Researcher: The target is a Clostridium protein containing a Phage-Barnase-EndoU-ColicinE5/D-RelE like nuclease 3 domain, and the binder is an antibody Fv.

Target sequence: MLIKDYTEDQIKGLIKIIKDCVCDARYTISLDDNKIENLQFIEEYNINENKRIDILYNIEYTDFCYGLKNMKDGILKNDLYVFCPKRELYNIQGKKELIDIYLKFSIIRNECEEYKVIVSLHKRNKPITYIFRHGTQKLEKEG

Starting heavy and light chains: VH: EVKLLESGPGLVAPSESLSITCTISGFSLTDNTVSWIRQPPGKGLEWLGVIYPKGTTAFNSLFKSRLSITRDNSKSQVFLEMDSLQTDDTAMYYCAKEEEDMGMDYWGQGTSVTVSS VL: EIVMTQSPKFMSTSIGDRVNITCKATQNVTDFLTWYQQKPGQSPQALIFLASYQFTGVPARFTGSGSGTDFTLTINNVKSEDLADYFCLQVLSNQDTFGSGTKLEIK

The two are predicted to dock like this:
Amino acid sequence: MLIKDYTEDQIKGLIKIIKDCVCDARYTISLDDNKIENLQFIEEYNINENKRIDILYNIEYTDFCYGLKNMKDGILKNDLYVFCPKRELYNIQGKKELIDIYLKFSIIRNECEEYKVIVSLHKRNKPITYIFRHGTQKLEKEG
Amino acid sequence: EVKLLESGPGLVAPSESLSITCTISGFSLTDNTVSWIRQPPGKGLEWLGVIYPKGTTAFNSLFKSRLSITRDNSKSQVFLEMDSLQTDDTAMYYCAKEEEDMGMDYWGQGTSVTVSS
Amino acid sequence: EIVMTQSPKFMSTSIGDRVNITCKATQNVTDFLTWYQQKPGQSPQALIFLASYQFTGVPARFTGSGSGTDFTLTINNVKSEDLADYFCLQVLSNQDTFGSGTKLEIK
């Protein structure tokens, strides 16, 4: 279920959790779904740990696109959140490229009540809609 | 309520051009993506091309040399033009609202185009 | 161009059965795959997006799975209204590509 009815404050709160996790190295690249895509992106742009931290830590609420309700068997309660920030990266030939990076976040809480972030990422070539770049989400009915 | 409605000529002679109009309501062309798809009788779906919110376009490589997609934002209309039609261009032509990462969620009812002398 | 190949091309099934329809991509499309249903005489209707997420109003008996190059649409407890053509669509590349299609018939 694709969800777009978030407020700015909800997404800013989400970003604070993500950035706190990134700062404390409480994040990982997904090894379940999309792991091949993660590896391909990492290889194509030589994404080391510092580059990963820079990409993740500098997301803004204006990079937010949509949420996904987790309805799959075996994956309970964790919603997914999609951001698509633009970054300058060097490819493996050393050429600088301006890349839209599709980021999908899952936030989980462990037994010690610490948040952890699971992220998948890949290059995006298509345009995408950002719900907070051209005004607030419309909440009123159409007359 | 999101709606799309195709309007086309019905019958086109071989070697002539096709022009189809998609009239939309319930959303803005400056904020949303519109795609064109066709379906030959008894066959599958063929994605033809797209116009994005900023007015840029992309096309199926097999048809790119023959296709043009334009729009008039003030009239809420998108236009598909195809040159040099042949009988195998006979199909139902659809416009649709394409959502990021989801494909086409809202489709028009389609307009039938027959290419025959 | 990313080519999407479906199998089977035709399937005959009975009410109450479980049906699997597969879609294979020539290149990795991640999870950017959408499933459509087209009933006779109608425009296509979206069922599943991002490989496994249902569109609003789609019955829970329609499920999707897979990532990368291999995808499956599963129809649990087939009903008579499921008589339709089914298509996958990849939306990763700048040129969307539909699958070859699967015709589902009810015995």

Where is the site?

Modeller: It spans strands bearing Y66, Y102 and H122, the loop from R124 to T129, and a helix bearing E37. Numbering is sequential along each chain; binder residues are marked heavy or light, and the rest are the target's. All structures and binding effects here come from computed models, not measurements.

Researcher: Take heavy P to R at position 53, light F to E at 32 and light S to R at 93. Is this mutant less sticky?

Modeller: Yes, far less, as predicted. It has no reliable pose, so no replacement can be singled out. In the starting design, light F32 rests against Y102 and H122, the light S93 backbone hydrogen-bonds to K126, and heavy P53 has no steady contact.

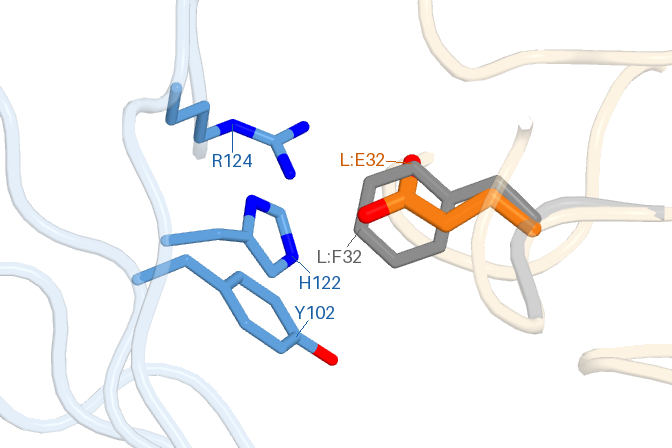
Light F32E overlaid on the earlier pose near Y102, H122 and R124, with old side chains gray, new ones orange and target residues blue. These views use one predicted model apiece and draw its polar contacts as dashes; only those that persist from model to model count as bonds in the text.

Researcher: Do heavy P to R at 53, light S to R at 93 and light Q to P at 95 weaken or strengthen the grip?

Modeller: They greatly weaken the predicted grip, again leaving the pose uncertain. Light Q95 has no steady contact to lose. The arginines, common to both mutants, may suit this lysine-bearing site poorly.

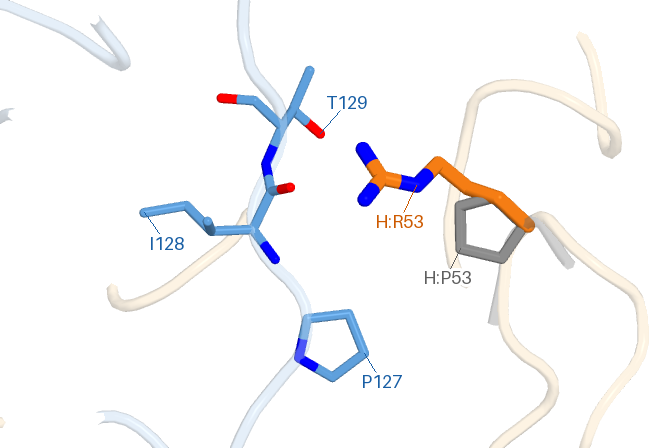
Heavy P53R overlaid on the earlier pose, with P127, I128 and T129.

Researcher: Do light F to E at 32 and light V to I at 91 help or harm?

Modeller: They help predicted binding greatly, and this becomes the working design. Light E32 gives up the ring's packing on Y102 but hydrogen-bonds to H122, while light I91 keeps the backbone bond to K126. The pose shifts: heavy E100 reaches Y66, and heavy D101 gains L68 and a hydrogen bond to Y102, though heavy M102 and light F49 lose packing. An acid plausibly suits these polar, basic surroundings, but the replacements share the credit.

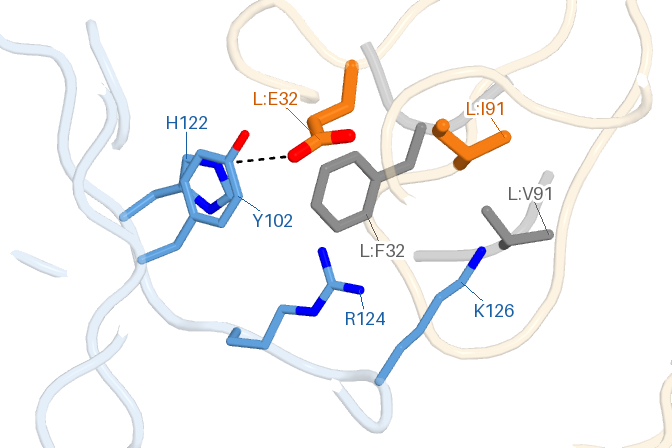
Light F32E and V91I, with Y102, H122, R124 and K126.

Researcher: With heavy E to Y at 99 and light E to D at 32, is binding tightened or loosened?

Modeller: Much loosened, by the look of the prediction, with no dependable pose. Aspartate may be too short for light E32's bond to H122, or tyrosine too bulky where heavy E99 only grazes L2.

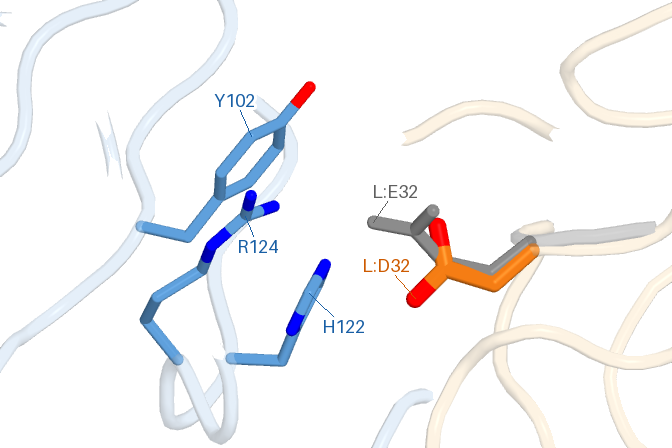
Light E32D overlaid on the earlier pose, with Y102, H122 and R124.

Researcher: Do heavy E to N at 100 and heavy D to M at 101 make it less sticky?

Modeller: Yes, the prediction is far less sticky, and the binder finds no convincing placement. In the working design, heavy E100 hydrogen-bonds to T129, while heavy D101 bonds to Y66 and Y102 and forms a salt bridge with R124. Removing both charges probably undoes that network.

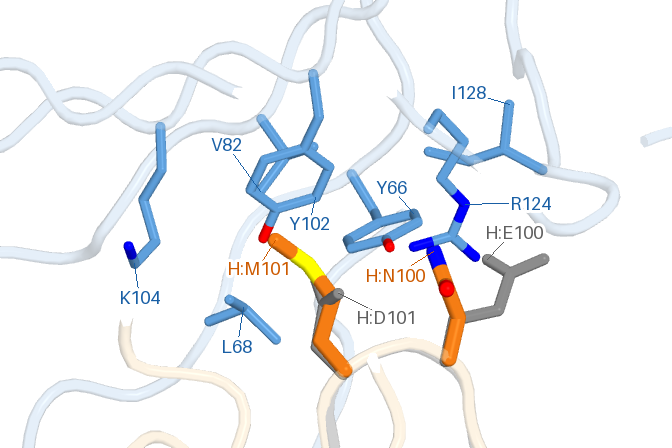
Heavy E100N and D101M overlaid on the earlier pose, with Y66, Y102, R124 and I128.

Researcher: What happens to the grip with heavy Y to W at 52 and light L to S at 92?

Modeller: It is predicted to strengthen, and both replacements join the working design. Heavy W52 lies against P127 as the tyrosine does. Light S92 loses the leucine's packing on H122 and backbone bond to N125, while light E32 trades its H122 hydrogen bond for a salt bridge with R124. The smaller serine may make room for that pairing. Heavy M102 also regains L2, and light S52 meets K72.

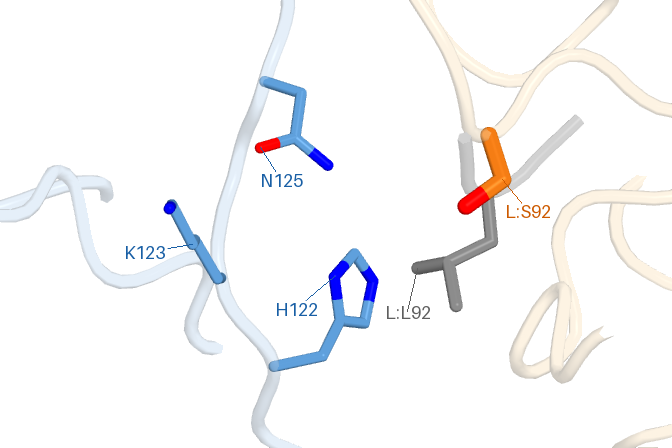
Light L92S, with H122, K123 and N125.

Researcher: On this background, do heavy P to R at 53, light S to R at 93 and light Q to P at 95 help or harm?

Modeller: They again harm predicted binding badly, and the pose is unresolved. Only light S93, through its backbone bond to K126, has a steady contact at stake, so the contacts explain little.

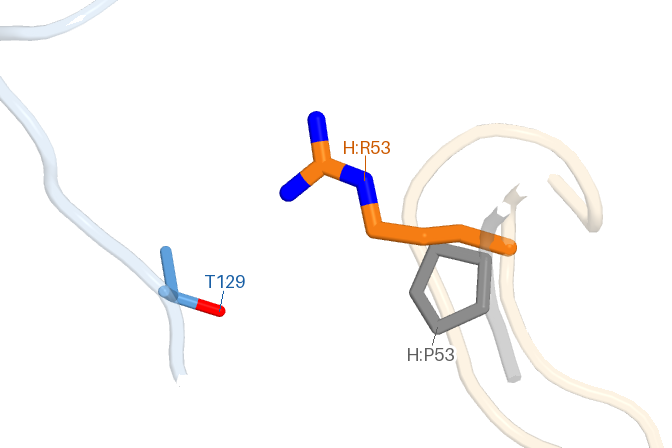
Heavy P53R overlaid on the earlier pose, with T129.

Researcher: Do heavy D to S at 101 and light Y to W at 53 tighten or loosen binding?

Modeller: They loosen it sharply in the model, with no trustworthy pose. Serine cannot reproduce heavy D101's salt bridge with R124, and tryptophan may crowd the spot where light Y53 nestles against N70, K72 and L80.

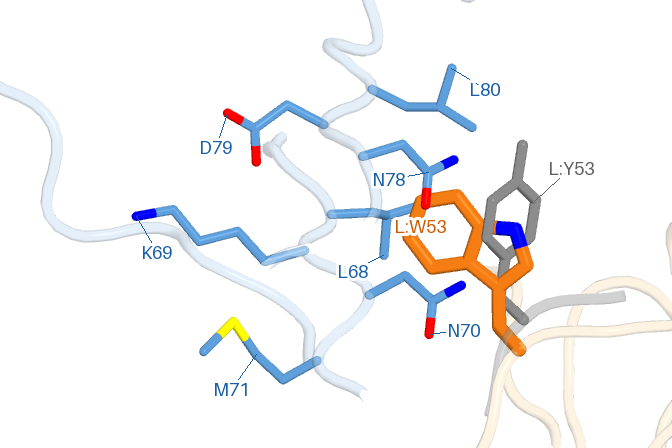
Light Y53W, with L68, K69, N70, M71 and L80.

Researcher: With heavy A to D at 58, light S to R at 93 and light Q to P at 95, is it less sticky?

Modeller: No, it is predicted to be stickier, and all three enter the working design. Light R93 exchanges the backbone bond to K126 for packing on N125. Light N94 now hydrogen-bonds to K126, and light S67 to the D33 backbone. Heavy D58 and light P95 make no steady contact. Since the light pair is tolerated here, heavy R53 looks the likelier cause of the earlier losses, though heavy D58 could be compensating.

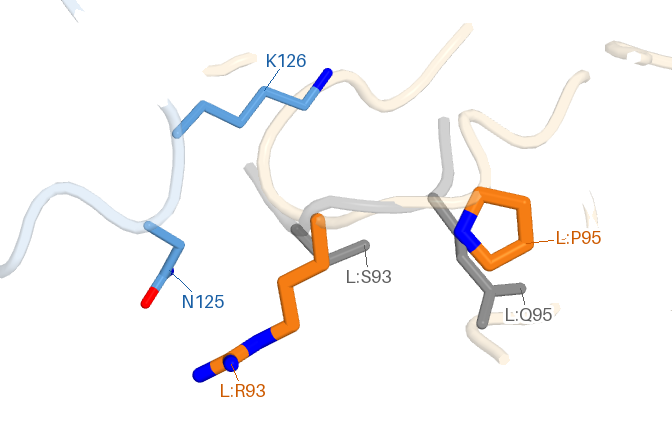
Light S93R and Q95P, with N125 and K126.

Researcher: How does the grip fare with heavy E to K at 100, heavy M to F at 102 and light N to S at 28?

Modeller: The computed grip is far weaker, in a different pose. Heavy K100 abandons the glutamate's bonds to T129 for H122, N125 and P127. Heavy F102 keeps L2 but swaps M1 for Y66, and light S28 loses the hydrogen bond to Q40. Putting a positive charge near R124 and K126 may drive the rearrangement.

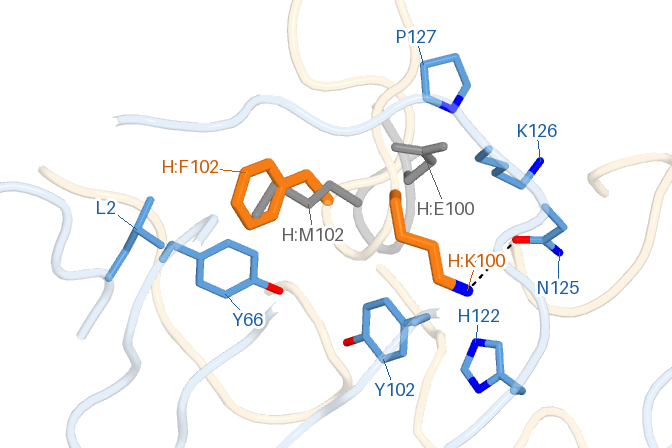
Heavy E100K and M102F, the old binder overlaid on the new pose, with L2, Y66, H122, N125 and P127.

Researcher: Do light T to S at 30 and light Q to R at 54 help or harm?

Modeller: They do great harm to predicted binding. Light S30 still touches E37 and H122, but light R54 only skims the loop where the glutamine bonds to the M71 and G74 backbone. Packing on K72 also goes, as does heavy E98's salt bridge with K126. A long, charged side chain may fit that loop poorly.

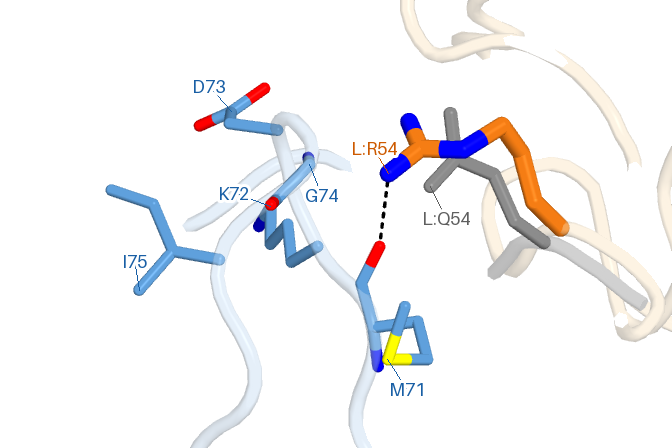
Light Q54R, with M71, K72, D73 and G74.

Researcher: Is binding tighter or looser with heavy E to S at 99 and light D to M at 31?

Modeller: Looser, the model suggests. Heavy S99 nearly loses contact with L2. Light M31 lies against N34 and H122, escaping the aspartate's repulsion with E37 but forfeiting the backbone bond there and the salt bridge with K104. Those polar contacts may be worth more than the new packing.

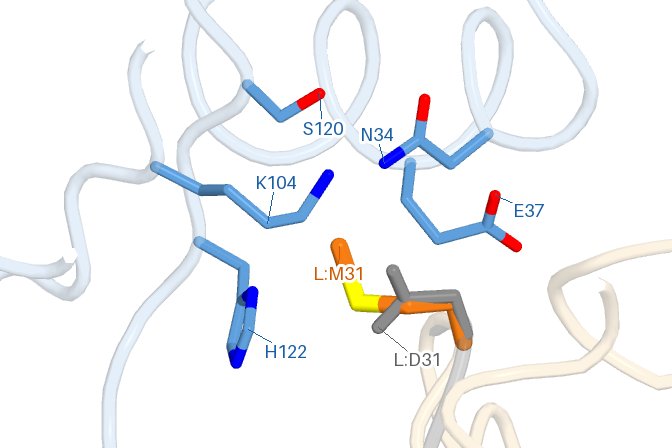
Light D31M, with N34, E37, K104 and H122.

Researcher: Do heavy E to Y at 100 and light F to M at 49 reduce stickiness?

Modeller: Yes, predicted stickiness falls steeply. Light M49 settles on L68, which the phenylalanine only brushes. Heavy Y100 packs against Y102, R124, K126 and I128 but loses the bonds to T129. The pose shifts, and heavy D101 parts from R124. Added packing apparently cannot replace these polar links.

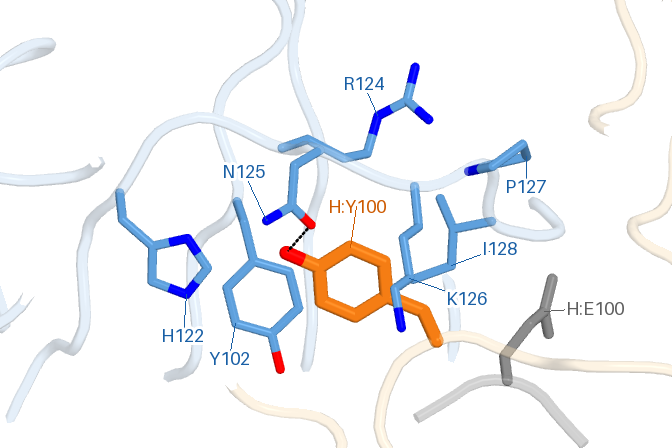
Heavy E100Y, with Y102, R124, K126 and I128.

Researcher: Do heavy E to D at 100 and light E to F at 32 weaken or strengthen the grip?

Modeller: They weaken the modelled grip greatly. In a shifted pose, heavy D100 leaves T129 and pairs with K72, close to the like-charged D33. Light F32 touches the target's L31, and the salt bridge with R124 is gone. Charge alone may not suffice at heavy 100, but the simultaneous loss of light E32 clouds that inference.

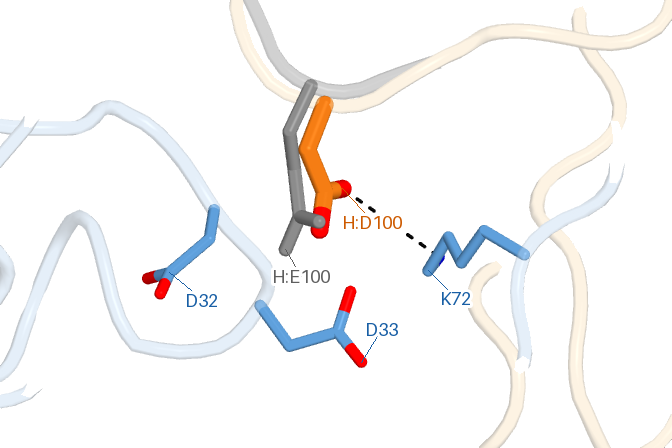
Heavy E100D, the old binder overlaid on the new pose, with the target's D32, D33 and K72.

Researcher: Do heavy K to Q at 54, heavy D to E at 101 and light T to L at 30 help or harm?

Modeller: They harm it heavily, according to the prediction. Heavy 54 has no steady contact either way, and light L30 keeps E37 and H122. Heavy E101 still bonds to Y66 and Y102 but loses the salt bridge with R124, and heavy E98 loses K126. The longer acid may misplace the charge.

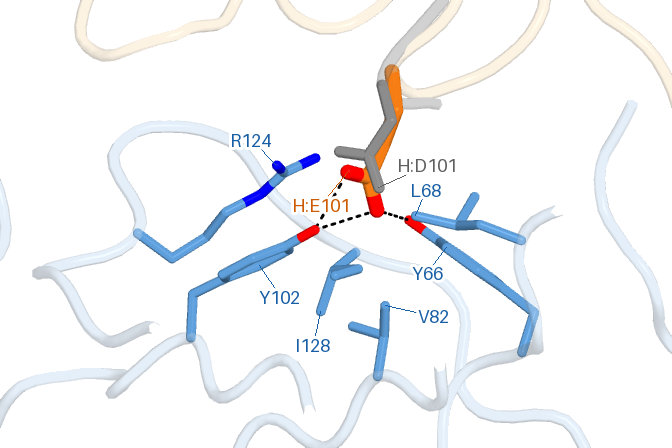
Heavy D101E, with Y66, Y102 and R124.

Researcher: With light Q to N at 54 and light D to V at 96, is binding tightened or loosened?

Modeller: Greatly loosened, as modelled, with no credible pose. Valine cannot keep light D96's salt bridge with K126, and the shorter asparagine may disturb light Q54's hold on M71 and G74.

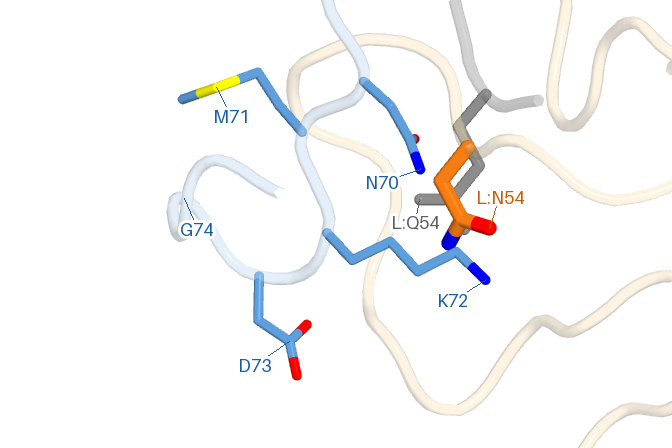
Light Q54N, with N70, M71, K72, D73 and G74.

Researcher: Which design is best overall?

Modeller: The working design carrying heavy W52 and D58 with light E32, I91, S92, R93 and P95. It is predicted to bind far better than the start, with a confidently modelled interface.

Final sequences: VH: EVKLLESGPGLVAPSESLSITCTISGFSLTDNTVSWIRQPPGKGLEWLGVIWPKGTTDFNSLFKSRLSITRDNSKSQVFLEMDSLQTDDTAMYYCAKEEEDMGMDYWGQGTSVTVSS VL: EIVMTQSPKFMSTSIGDRVNITCKATQNVTDELTWYQQKPGQSPQALIFLASYQFTGVPARFTGSGSGTDFTLTINNVKSEDLADYFCLQISRNPDTFGSGTKLEIK

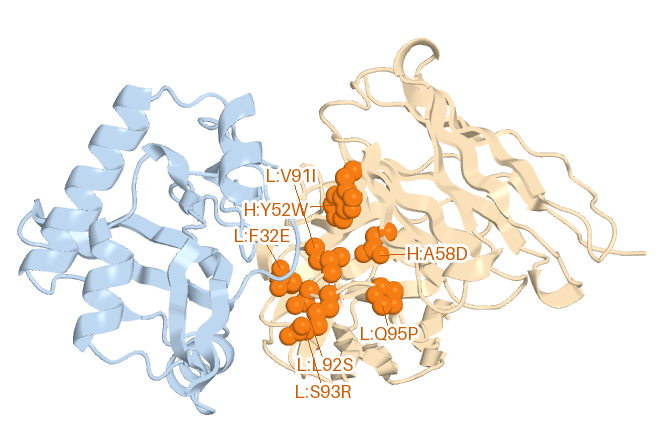
The final complex, target pale blue and binder pale orange, with side chains that differ from the start as orange spheres.

Researcher: What does this target want from a binder?

Modeller: The predictions favor acids facing its basic residues: heavy D101 and light E32 at R124, heavy E98 and light D96 at K126, and light D31 at K104. Length seems to matter, with aspartate at heavy 101 also bonding to Y66 and Y102, and glutamate at heavy 100 reaching T129. Around that core, they favor light Q54 against the M71 and G74 backbone, the light Y53 ring against L80, and heavy M102 against M1 and L2. They argue against neutralizing, reversing or resizing the central acids, changing light Q54, or placing arginine at heavy 53, although every such inference rests on replacements made in combination.